Designing an antibody Fv against a Bacillus cereus group phage protein

Target, a phage protein from the Bacillus cereus group: MTKSVLTKDLQKKQILAEFLQHCEKKQIEAVQKSDPFMLCNWIKEARLARRELAALYRAKEKHHVRNVHILKGL

Starting Fv, numbered sequentially along each chain: VH: QVQLQQSGPGLVKPSQTLSLTCTVAGGSISGGISYWSWIRQPAGKGLEWIGRIFLSGSTKYNPSLKSRVTISVDTSKNQFSLRLSSVTAEDTAVYYCARGEPDLPSWYLYMDVWGKGTTVTVSS VL: AIRMTQSPSSLSASVGDRVTITCQASQDIDGSLNWYQQKPGKAPKLLIYVASNLYTGVPSRFSGSGFGTDFTFTISSLQPEDIATYYCQQHDYSGGTFGQGTKLEIK

A model of the two together, with the target as the first chain:
């Protein structure tokens, strides 16, 4: 299967995935503590991490499209 | 070994924006889990944490400075920067940049690499 | 906002003495506390991270302990080169509050 990100981005993808797991744990903790400030902060952290992960996927997709174009001589 | 090289003006007039840059040498700003931080210290006084930026683009700032602070990263130059707007004499200090490392799995932070500091004076 | 209170503000001790500095958080911070050493005119150096972990290259006479709100930093046998100001810091993803510092002098 084709990798979801560029090779140079594999470590960053792994870091973001581990951080997202931590964000989920902290959101659950915030709910259990009835702490809306903590909950909102960790939802925001997760959103930013997902946006960065999506940017890594887009960079792979752009690279693939560019390589197909080069091979076809456009 | 990672080293931090600070640059920026030492003298700034009141009401202007203080702009400092920290260049990462011996490593990549975008290649790991580090947080990139700014700290300041007025002469003869204690350390004051200003803020930090994470690889997600997430920023956190000291609440006392939050309305005036922006921390940003330029990955193409391997640099991160501090902008502090509307400065007064109270902003006169030595400014440090630092690398914040997370301890896993807690994600608590510690700052293990520090720049040498830039003395900034705010004066008419 | 978390406040960090260091004690004492200053102290004098003799070479070979056991030195203890404390840091108290205004709320439970688990183990999210670091200790730094700063010599005059120099950048701070990390000594202890996450309450009790000795940073690489730091002499073993330095140690830290604590959890929750009360933390202790110890120099088991004071050396002349340990003249410095020592700072605790609460630090996690959301903030990095420093204590006010403890100035250590040698008699």
């Amino acid at each position: 299967m084709t990798k979801s990100v560029l090779t140079k981005d594999l470590q960053k993808k792994q870091i973001l995935a581990e951080f997202l797991q931590h964000c989920e744990k902290k959101q659950i903790e915030a709910v259990q503590k009835s702490d809306p400030f903590m909950l909102c902060n960790w939802i925001k952290e997760a959103r930013l991490a997902r946006r960065e992960l999506a940017a890594l996927y887009r960079a792979k997709e752009k690279h693939h499209v560019r390589n197909v174009h080069i091979l076809k001589g456009l | 070994q990672v080293q931090l090289q600070q640059s920026g003006p030492g003298l700034v007039k009141p009401s202007q924006t203080l702009s400092l840059t920290c260049t990462v040498a011996g490593g990549s700003i975008s290649g790991g889990i580090s947080y990139w931080s700014w700290i300041r210290q007025p002469a003869g006084k204690g350390l004051e944490w200003i803020g930090r930026i994470f690889l997600s683009g997430s920023t956190k700032y000291n609440p006392s400075l939050k309305s005036r602070v922006t921390i940003s990263v330029d990955t193409s130059k391997n640099q991160f920067s501090l902008r502090l707007s509307s400065v007064t004499a109270e902003d006169t200090a030595v400014y440090y940049c630092a690398r914040g490392e997370p301890d896993l799995p807690s994600w608590y932070l510690y700052m293990d690499v520090w720049g040498k500091g830039t003395t900034v004076t705010v004066s008419s | 906002a978390i406040r960090m209170t260091q004690s004492p503000s200053s102290l004098s001790a003799s070479v070979g003495d056991r030195v203890t500095i404390t840091c108290q958080a205004s709320q439970d911070i688990d183990g999210s506390l670091n200790w730094y050493q700063q010599k005059p005119g120099k950048a701070p150096k990390l000594l202890i991270y996450v309450a009790s972990n000795l940073y690489t290259g730091v002499p073993s006479r330095f140690s830290g302990s604590g959890f929750g709100t009360d933390f202790t930093f110890t120099i088991s046998s004071l050396q002349p080169e340990d003249i410095a100001t020592y700072y605790c810091q609460q630090h996690d993803y959301s903030g990095g509050t420093f204590g006010q510092g403890t100035k250590l002098e040698i008699k």

All structures and binding effects here were computed, not measured.

Trial 1. The heavy Leu55Val + Ser58Gly variant was a drop, predicted to bind far worse than the start. In CDR-H2, Leu55 had rested against target Lys12 and Leu16, and Ser58 had hydrogen-bonded to target Glu45. Valine has less reach and glycine no hydroxyl, which may explain why no reliable pose emerged.

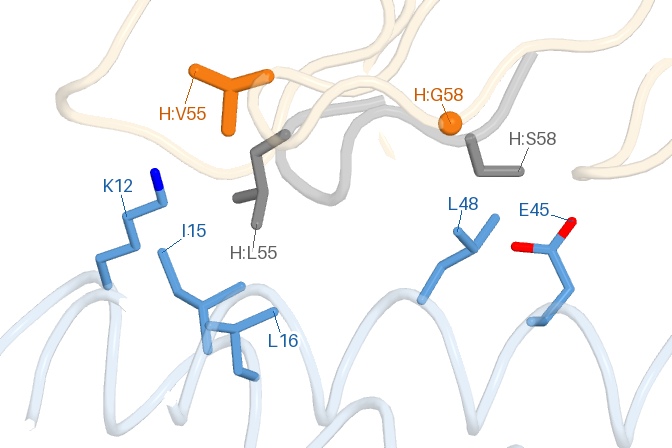
Heavy Leu55Val + Ser58Gly laid onto the earlier pose near target Lys12, Leu16 and Glu45, with old side chains gray, new ones orange and target residues blue. Each close-up shows one of several predicted models, with close polar atoms joined by dashes; a bond that most other predictions lack is treated as absent in the text.

Trial 2. With heavy Gly32Asn + Leu55Asp, predicted binding worsened sharply. Gly32, in CDR-H1, had made no steady contact, whereas Asp55 put a charge where leucine had met target Leu16. That plausibly hurt, though the complex was too uncertain to confirm it.

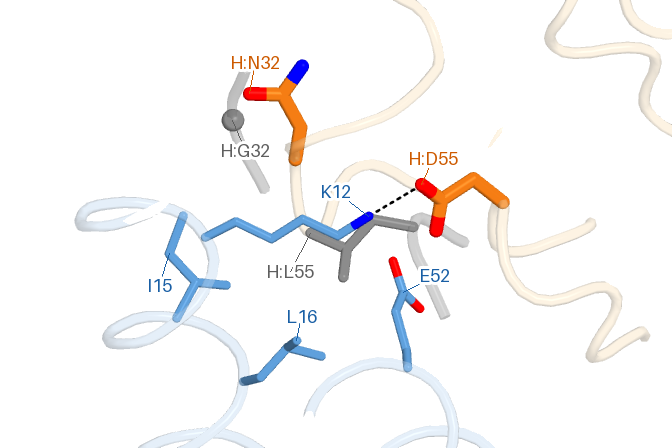
Heavy Leu55Asp + Gly32Asn with target Lys12, Ile15 and Leu16.

Trial 3. Think of heavy Ser56Phe + light Tyr93Phe as a predicted downgrade. Phe56 kept serine's contact with target Leu48 and added Phe19 and Glu52. Light Phe93, in CDR-L3, kept target Trp42 and Glu45 and also reached Phe19. However, heavy Phe54 lost target Phe19, and heavy Leu55 lost Lys12 and Leu16, so the new rings may have displaced useful packing.

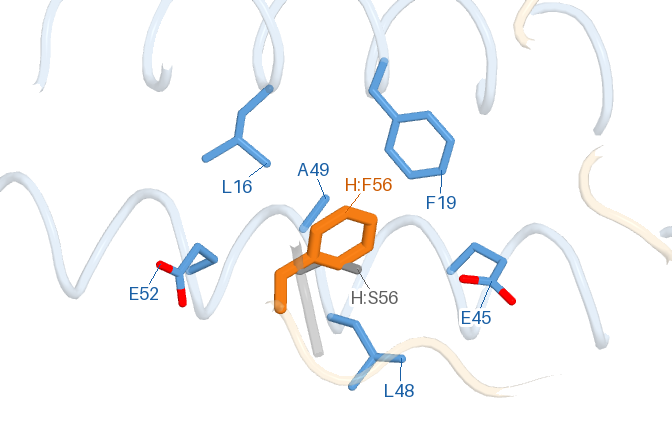
Heavy Ser56Phe with target Phe19, Leu48 and Glu52.

Trial 4. The consequence of heavy Leu55Phe + Ser58Asp + light Tyr93Met was much weaker modelled binding. Phe55 traded target Lys12 for Ile15, and Met93 traded target Glu45 for Phe19. Asp58 formed a salt bridge with target Lys44 but sat against Glu45, so repulsion probably replaced serine's hydrogen bond.

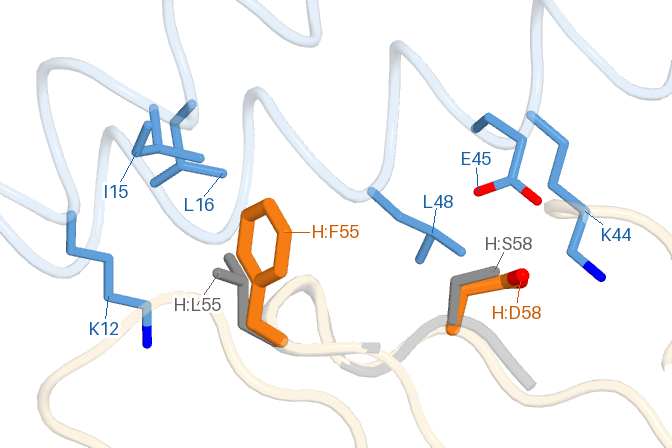
Heavy Leu55Phe + Ser58Asp with target Ile15, Leu16, Lys44 and Glu45.

Trial 5. Heavy Gly31Arg + Tyr35Arg + light Tyr93Leu came out as a severe predicted impairment. Gly31 had only grazed target Gln11, and Tyr35 had no consistent contact. Two long cations in CDR-H1, or losing the light-chain ring beside target Trp42, could be responsible; no dependable pose was available to say which.

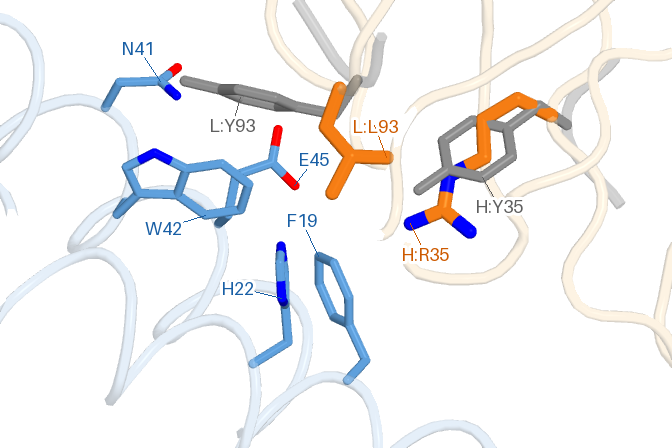
Light Tyr93Leu + heavy Tyr35Arg with target Phe19, Trp42 and Glu45.

Trial 6. Heavy Gly32Tyr + Ser58Gly greatly reduced predicted affinity, and the Fv could not be placed with confidence. The hydroxyl that bonded to target Glu45 was again missing, while a bulky ring replaced a glycine that may have helped shape CDR-H1.

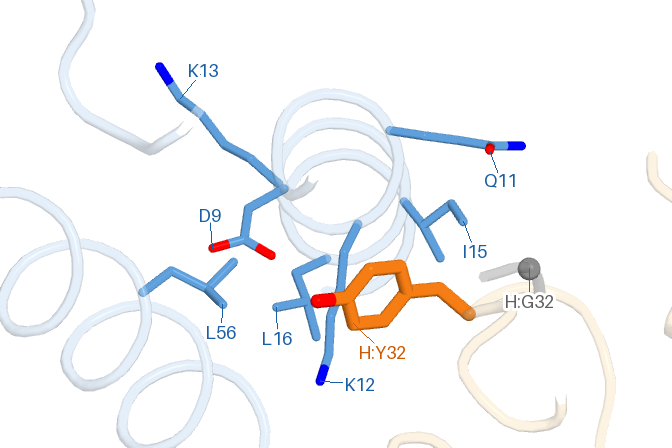
Heavy Gly32Tyr laid onto the earlier pose near target Gln11, Lys12 and Ile15.

Trial 7. The heavy Phe54Leu + Trp107Asn + light Tyr93Asn variant was a drop, with far poorer predicted binding. Phe54 had contacted target Phe19, Trp107 in CDR-H3 had covered target Glu18, Phe19 and His22, and Tyr93 had leaned on target Trp42. Removing all three aromatics probably left too little packing to define a pose.

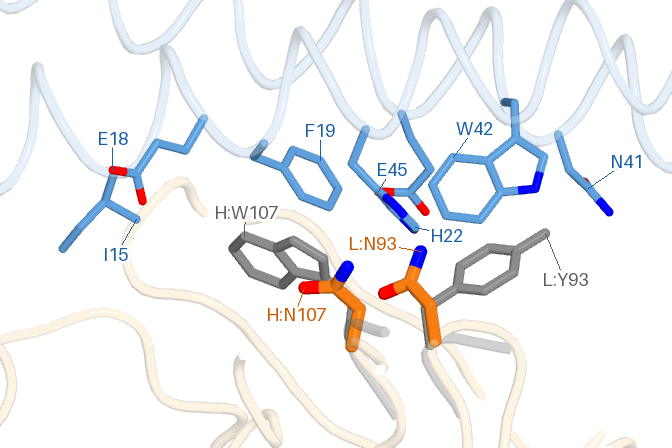
Heavy Trp107Asn + light Tyr93Asn laid onto the earlier pose near target Phe19, His22 and Trp42.

Trial 8. With heavy Tyr35Trp + Ser56Asp + light Tyr93Met, computed binding worsened greatly and no convincing complex formed. Asp56 brought a charge to a position facing hydrophobic target Leu48, a likely mismatch. The larger ring at heavy 35 and the lost ring at light 93 could also have contributed.

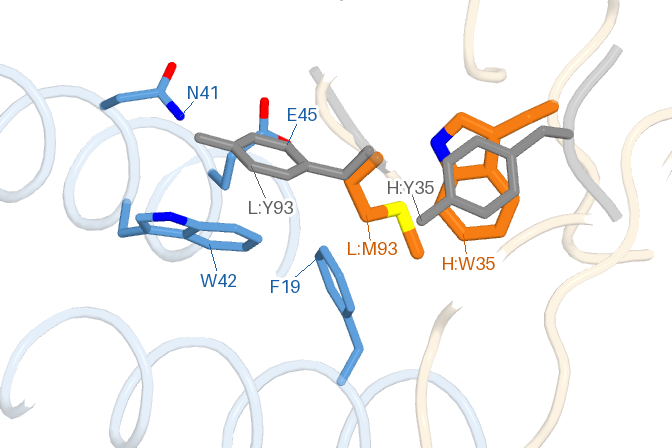
Light Tyr93Met + heavy Tyr35Trp with target Phe19, Trp42 and Glu45.

Trial 9. Think of heavy Ser58Lys + Trp107Gln as a major predicted downgrade. Lysine might in principle pair with target Glu45, but it is much longer than the serine that bonded there. Glutamine also lacks tryptophan's broad face for target Phe19 and His22. The pose was unresolved, and the start remained the running best.

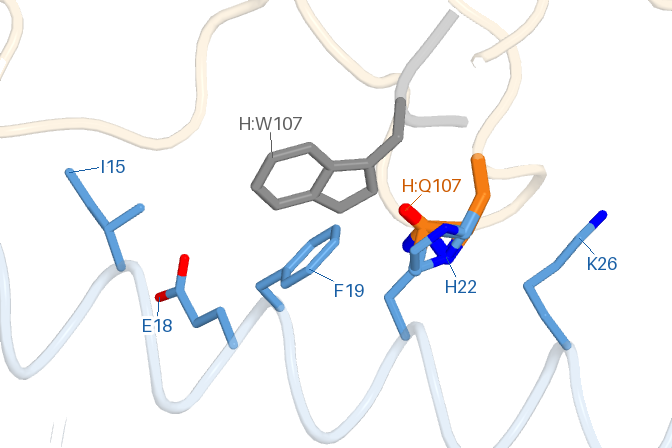
Heavy Trp107Gln with target Glu18, Phe19 and His22.

Trial 10. The consequence of heavy Gly32Glu + Ser56Thr was stronger predicted binding, and this became the running best. Thr56 kept target Leu48, added Ala49 and Glu52, and made a backbone hydrogen bond with Arg51. Its extra methyl plausibly filled space without phenylalanine's bulk. Glu32 made no steady contact, but an indirect contribution could not be excluded.

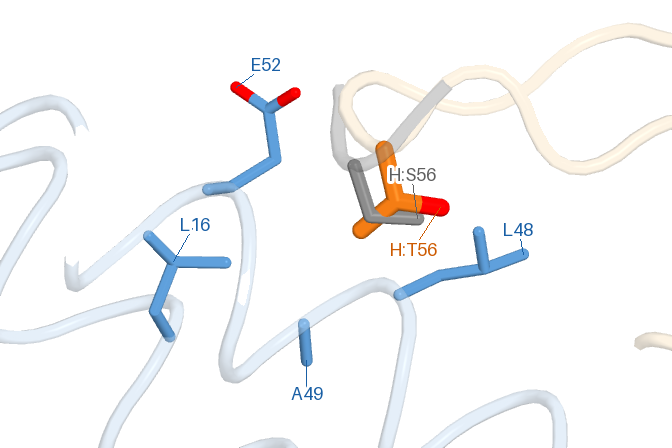
Heavy Ser56Thr with target Leu48, Ala49 and Glu52.

Trial 11. Heavy Ser106Gln + light Tyr93His gave a predicted improvement, and both swaps were carried forward. In the previous running best, Tyr93 had hydrogen-bonded to target Asn41 and touched Trp42. His93 nestled against target Phe19, Trp42 and Glu45 and hydrogen-bonded to Glu45, a plausible fit for a small polar ring. Gln106 only brushed target His22 and Lys25. Heavy Trp107 gained target Ile15, while heavy Thr56 lost Arg51 and Glu52.

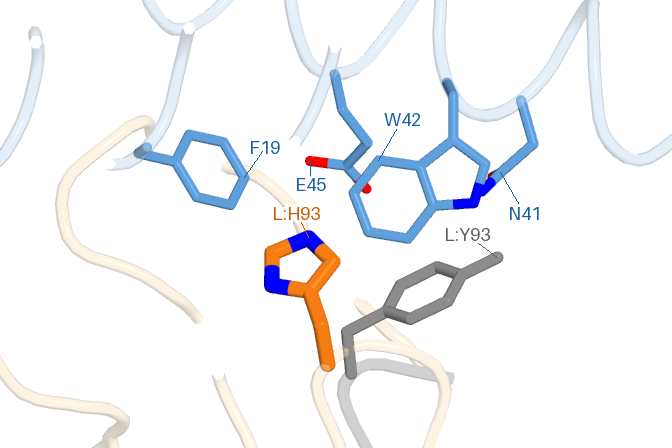
Light Tyr93His with target Phe19, Trp42 and Glu45.

Trial 12. Heavy Gly100Ala + Trp107Thr sharply reduced predicted affinity relative to the new running best. Neither residue at heavy 100 made steady contact. Tryptophan's packing across target Ile15, Glu18, Phe19 and His22 disappeared, and the Fv took a different pose, with Thr107 hydrogen-bonding to target Asn41. Nothing in this variant seemed to make up for the ring.

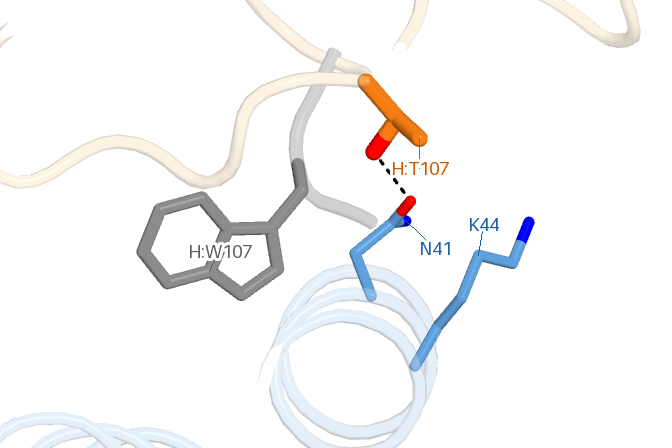
Heavy Trp107Thr with target Asn41 and Lys44, the old binder laid onto the new pose.

Trial 13. The heavy Gly100Ala + light His93Tyr variant was a drop, predicted to bind worse. Tyr93 hydrogen-bonded to target Asn41 instead of Glu45 and lost Phe19, while heavy Trp107 lost target Ile15 and Glu18. Ala100 again stayed off the target, though it may have altered CDR-H3, so tyrosine alone could not be blamed.

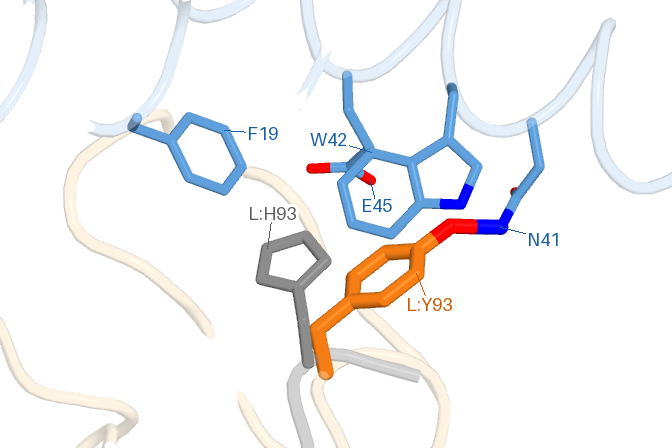
Light His93Tyr with target Asn41, Trp42 and Glu45.

Trial 14. With heavy Phe54Ile + light His93Ser, predicted binding fell steeply and the pose shifted. Ile54 still reached target Phe19, but Ser93 kept only target Trp42, losing Phe19 and the Glu45 hydrogen bond. Serine was probably too short to span that site.

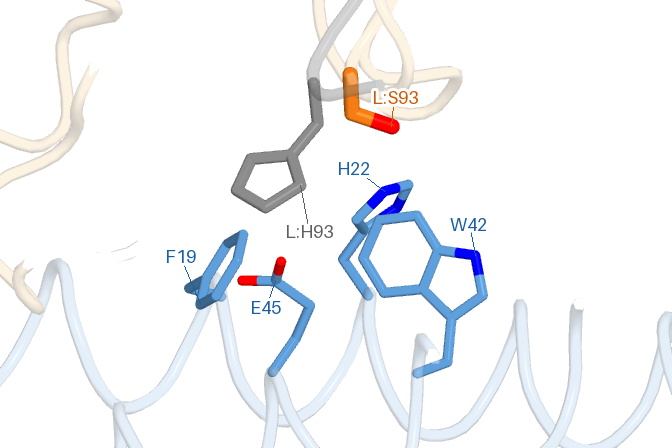
Light His93Ser with target Phe19, Trp42 and Glu45.

Trial 15. Think of heavy Thr56Ile + light His93Leu as a large predicted downgrade. Ile56 left target Leu48 and Ala49 and merely skimmed Arg51 and Glu52. Leu93 retained target Phe19 and Trp42, but its side chain could not hydrogen-bond to Glu45. Greater hydrophobicity apparently did not compensate for poorer fit.

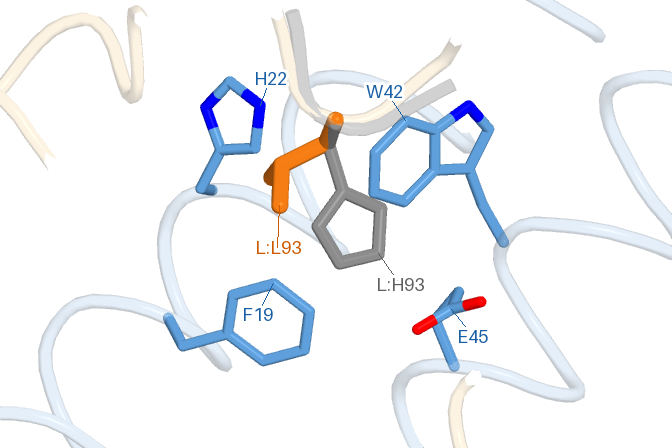
Light His93Leu with target Phe19, Trp42 and Glu45.

Trial 16. The consequence of heavy Ser30Thr + Phe54Ile + Leu55Gly was much weaker predicted binding, without a trustworthy pose. Ser30 had been marginal at target Lys12. The likelier damage was in CDR-H2, which lost both the ring against target Phe19 and the side chain against Leu16.

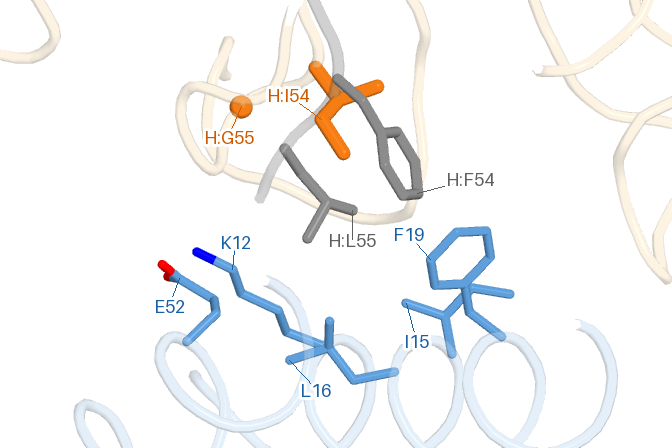
Heavy Leu55Gly + Phe54Ile laid onto the earlier pose near target Leu16 and Phe19.

Trial 17. Heavy Pro105Thr + light His93Ser proved a strong predicted impairment. Thr105 lost proline's faint contact with target His22, and heavy Trp107 lost target Glu18. Ser93 again touched only target Trp42, supporting the idea that this position needed a larger side chain.

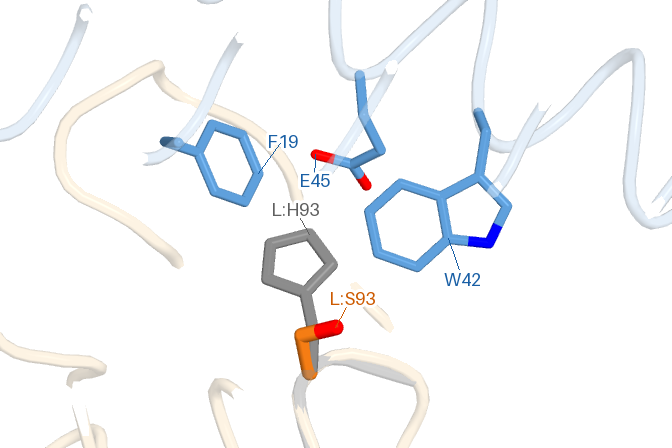
Light His93Ser with target Phe19, Trp42 and Glu45.

Trial 18. Heavy Pro105Ser + Trp107Thr + light His93Tyr enhanced predicted affinity and became the running best. The pose shifted, and tryptophan's packing gave way to hydrogen bonds with target Lys26, one from Thr107 and a backbone bond involving Ser105. Tyr93 left target Phe19 and Glu45 to lie against Phe37, Met38, Asn41 and Trp42. Heavy Ile33 moved onto target Glu18 and Phe19, perhaps covering for the tryptophan. Thr107 and the return to Tyr93 had each lost alongside heavy Ala100, so their value appeared to depend on context, possibly a loop freed of its proline.

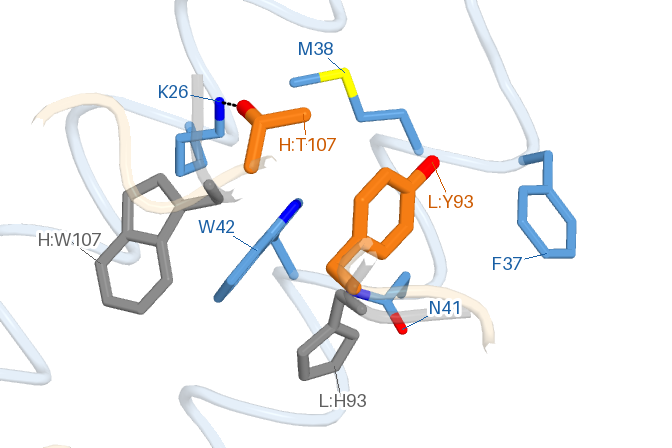
Light His93Tyr + heavy Trp107Thr with target Lys26, Phe37, Met38 and Trp42, the old binder laid onto the new pose.

That last variant was the overall best, with a confidently modelled interface and far better predicted binding than the start. It carried heavy Gly32Glu + Ser56Thr + Pro105Ser + Ser106Gln + Trp107Thr, with light 93 back at tyrosine.

Final design: VH: QVQLQQSGPGLVKPSQTLSLTCTVAGGSISGEISYWSWIRQPAGKGLEWIGRIFLTGSTKYNPSLKSRVTISVDTSKNQFSLRLSSVTAEDTAVYYCARGEPDLSQTYLYMDVWGKGTTVTVSS VL: AIRMTQSPSSLSASVGDRVTITCQASQDIDGSLNWYQQKPGKAPKLLIYVASNLYTGVPSRFSGSGFGTDFTFTISSLQPEDIATYYCQQHDYSGGTFGQGTKLEIK

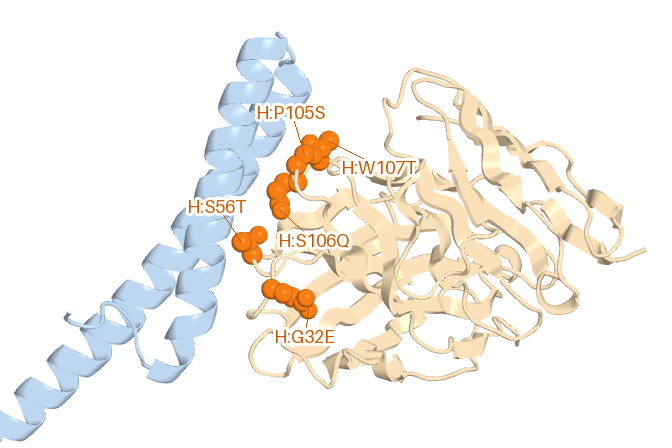
The final complex, with the target pale blue, the binder pale orange and side chains differing from the start as orange spheres.

No swap was tested alone, so the lessons for individual positions are inferences. On this helical surface, the predictions favored hydrophobic cover for target Phe19 and Leu16, supplied by heavy Ile33, Phe54 and Leu55. They favored compact threonine at heavy 56 against target Leu48 and Ala49, and serine at heavy 58 to bond with target Glu45. Light 93 did best with a polar ring beside target Trp42, histidine or tyrosine depending on the pose. CDR-H3 needed either tryptophan over target Phe19 and His22 or, in the best design, polar residues at heavy 105 to 107 engaging target Lys26 and His22.

The predictions argued against acidic residues at heavy 55, 56 and 58, shrinking heavy 54 or 55, going larger than threonine at heavy 56, and non-aromatic residues at light 93. They also disfavored removing heavy Trp107 unless the surrounding loops could replace its contacts.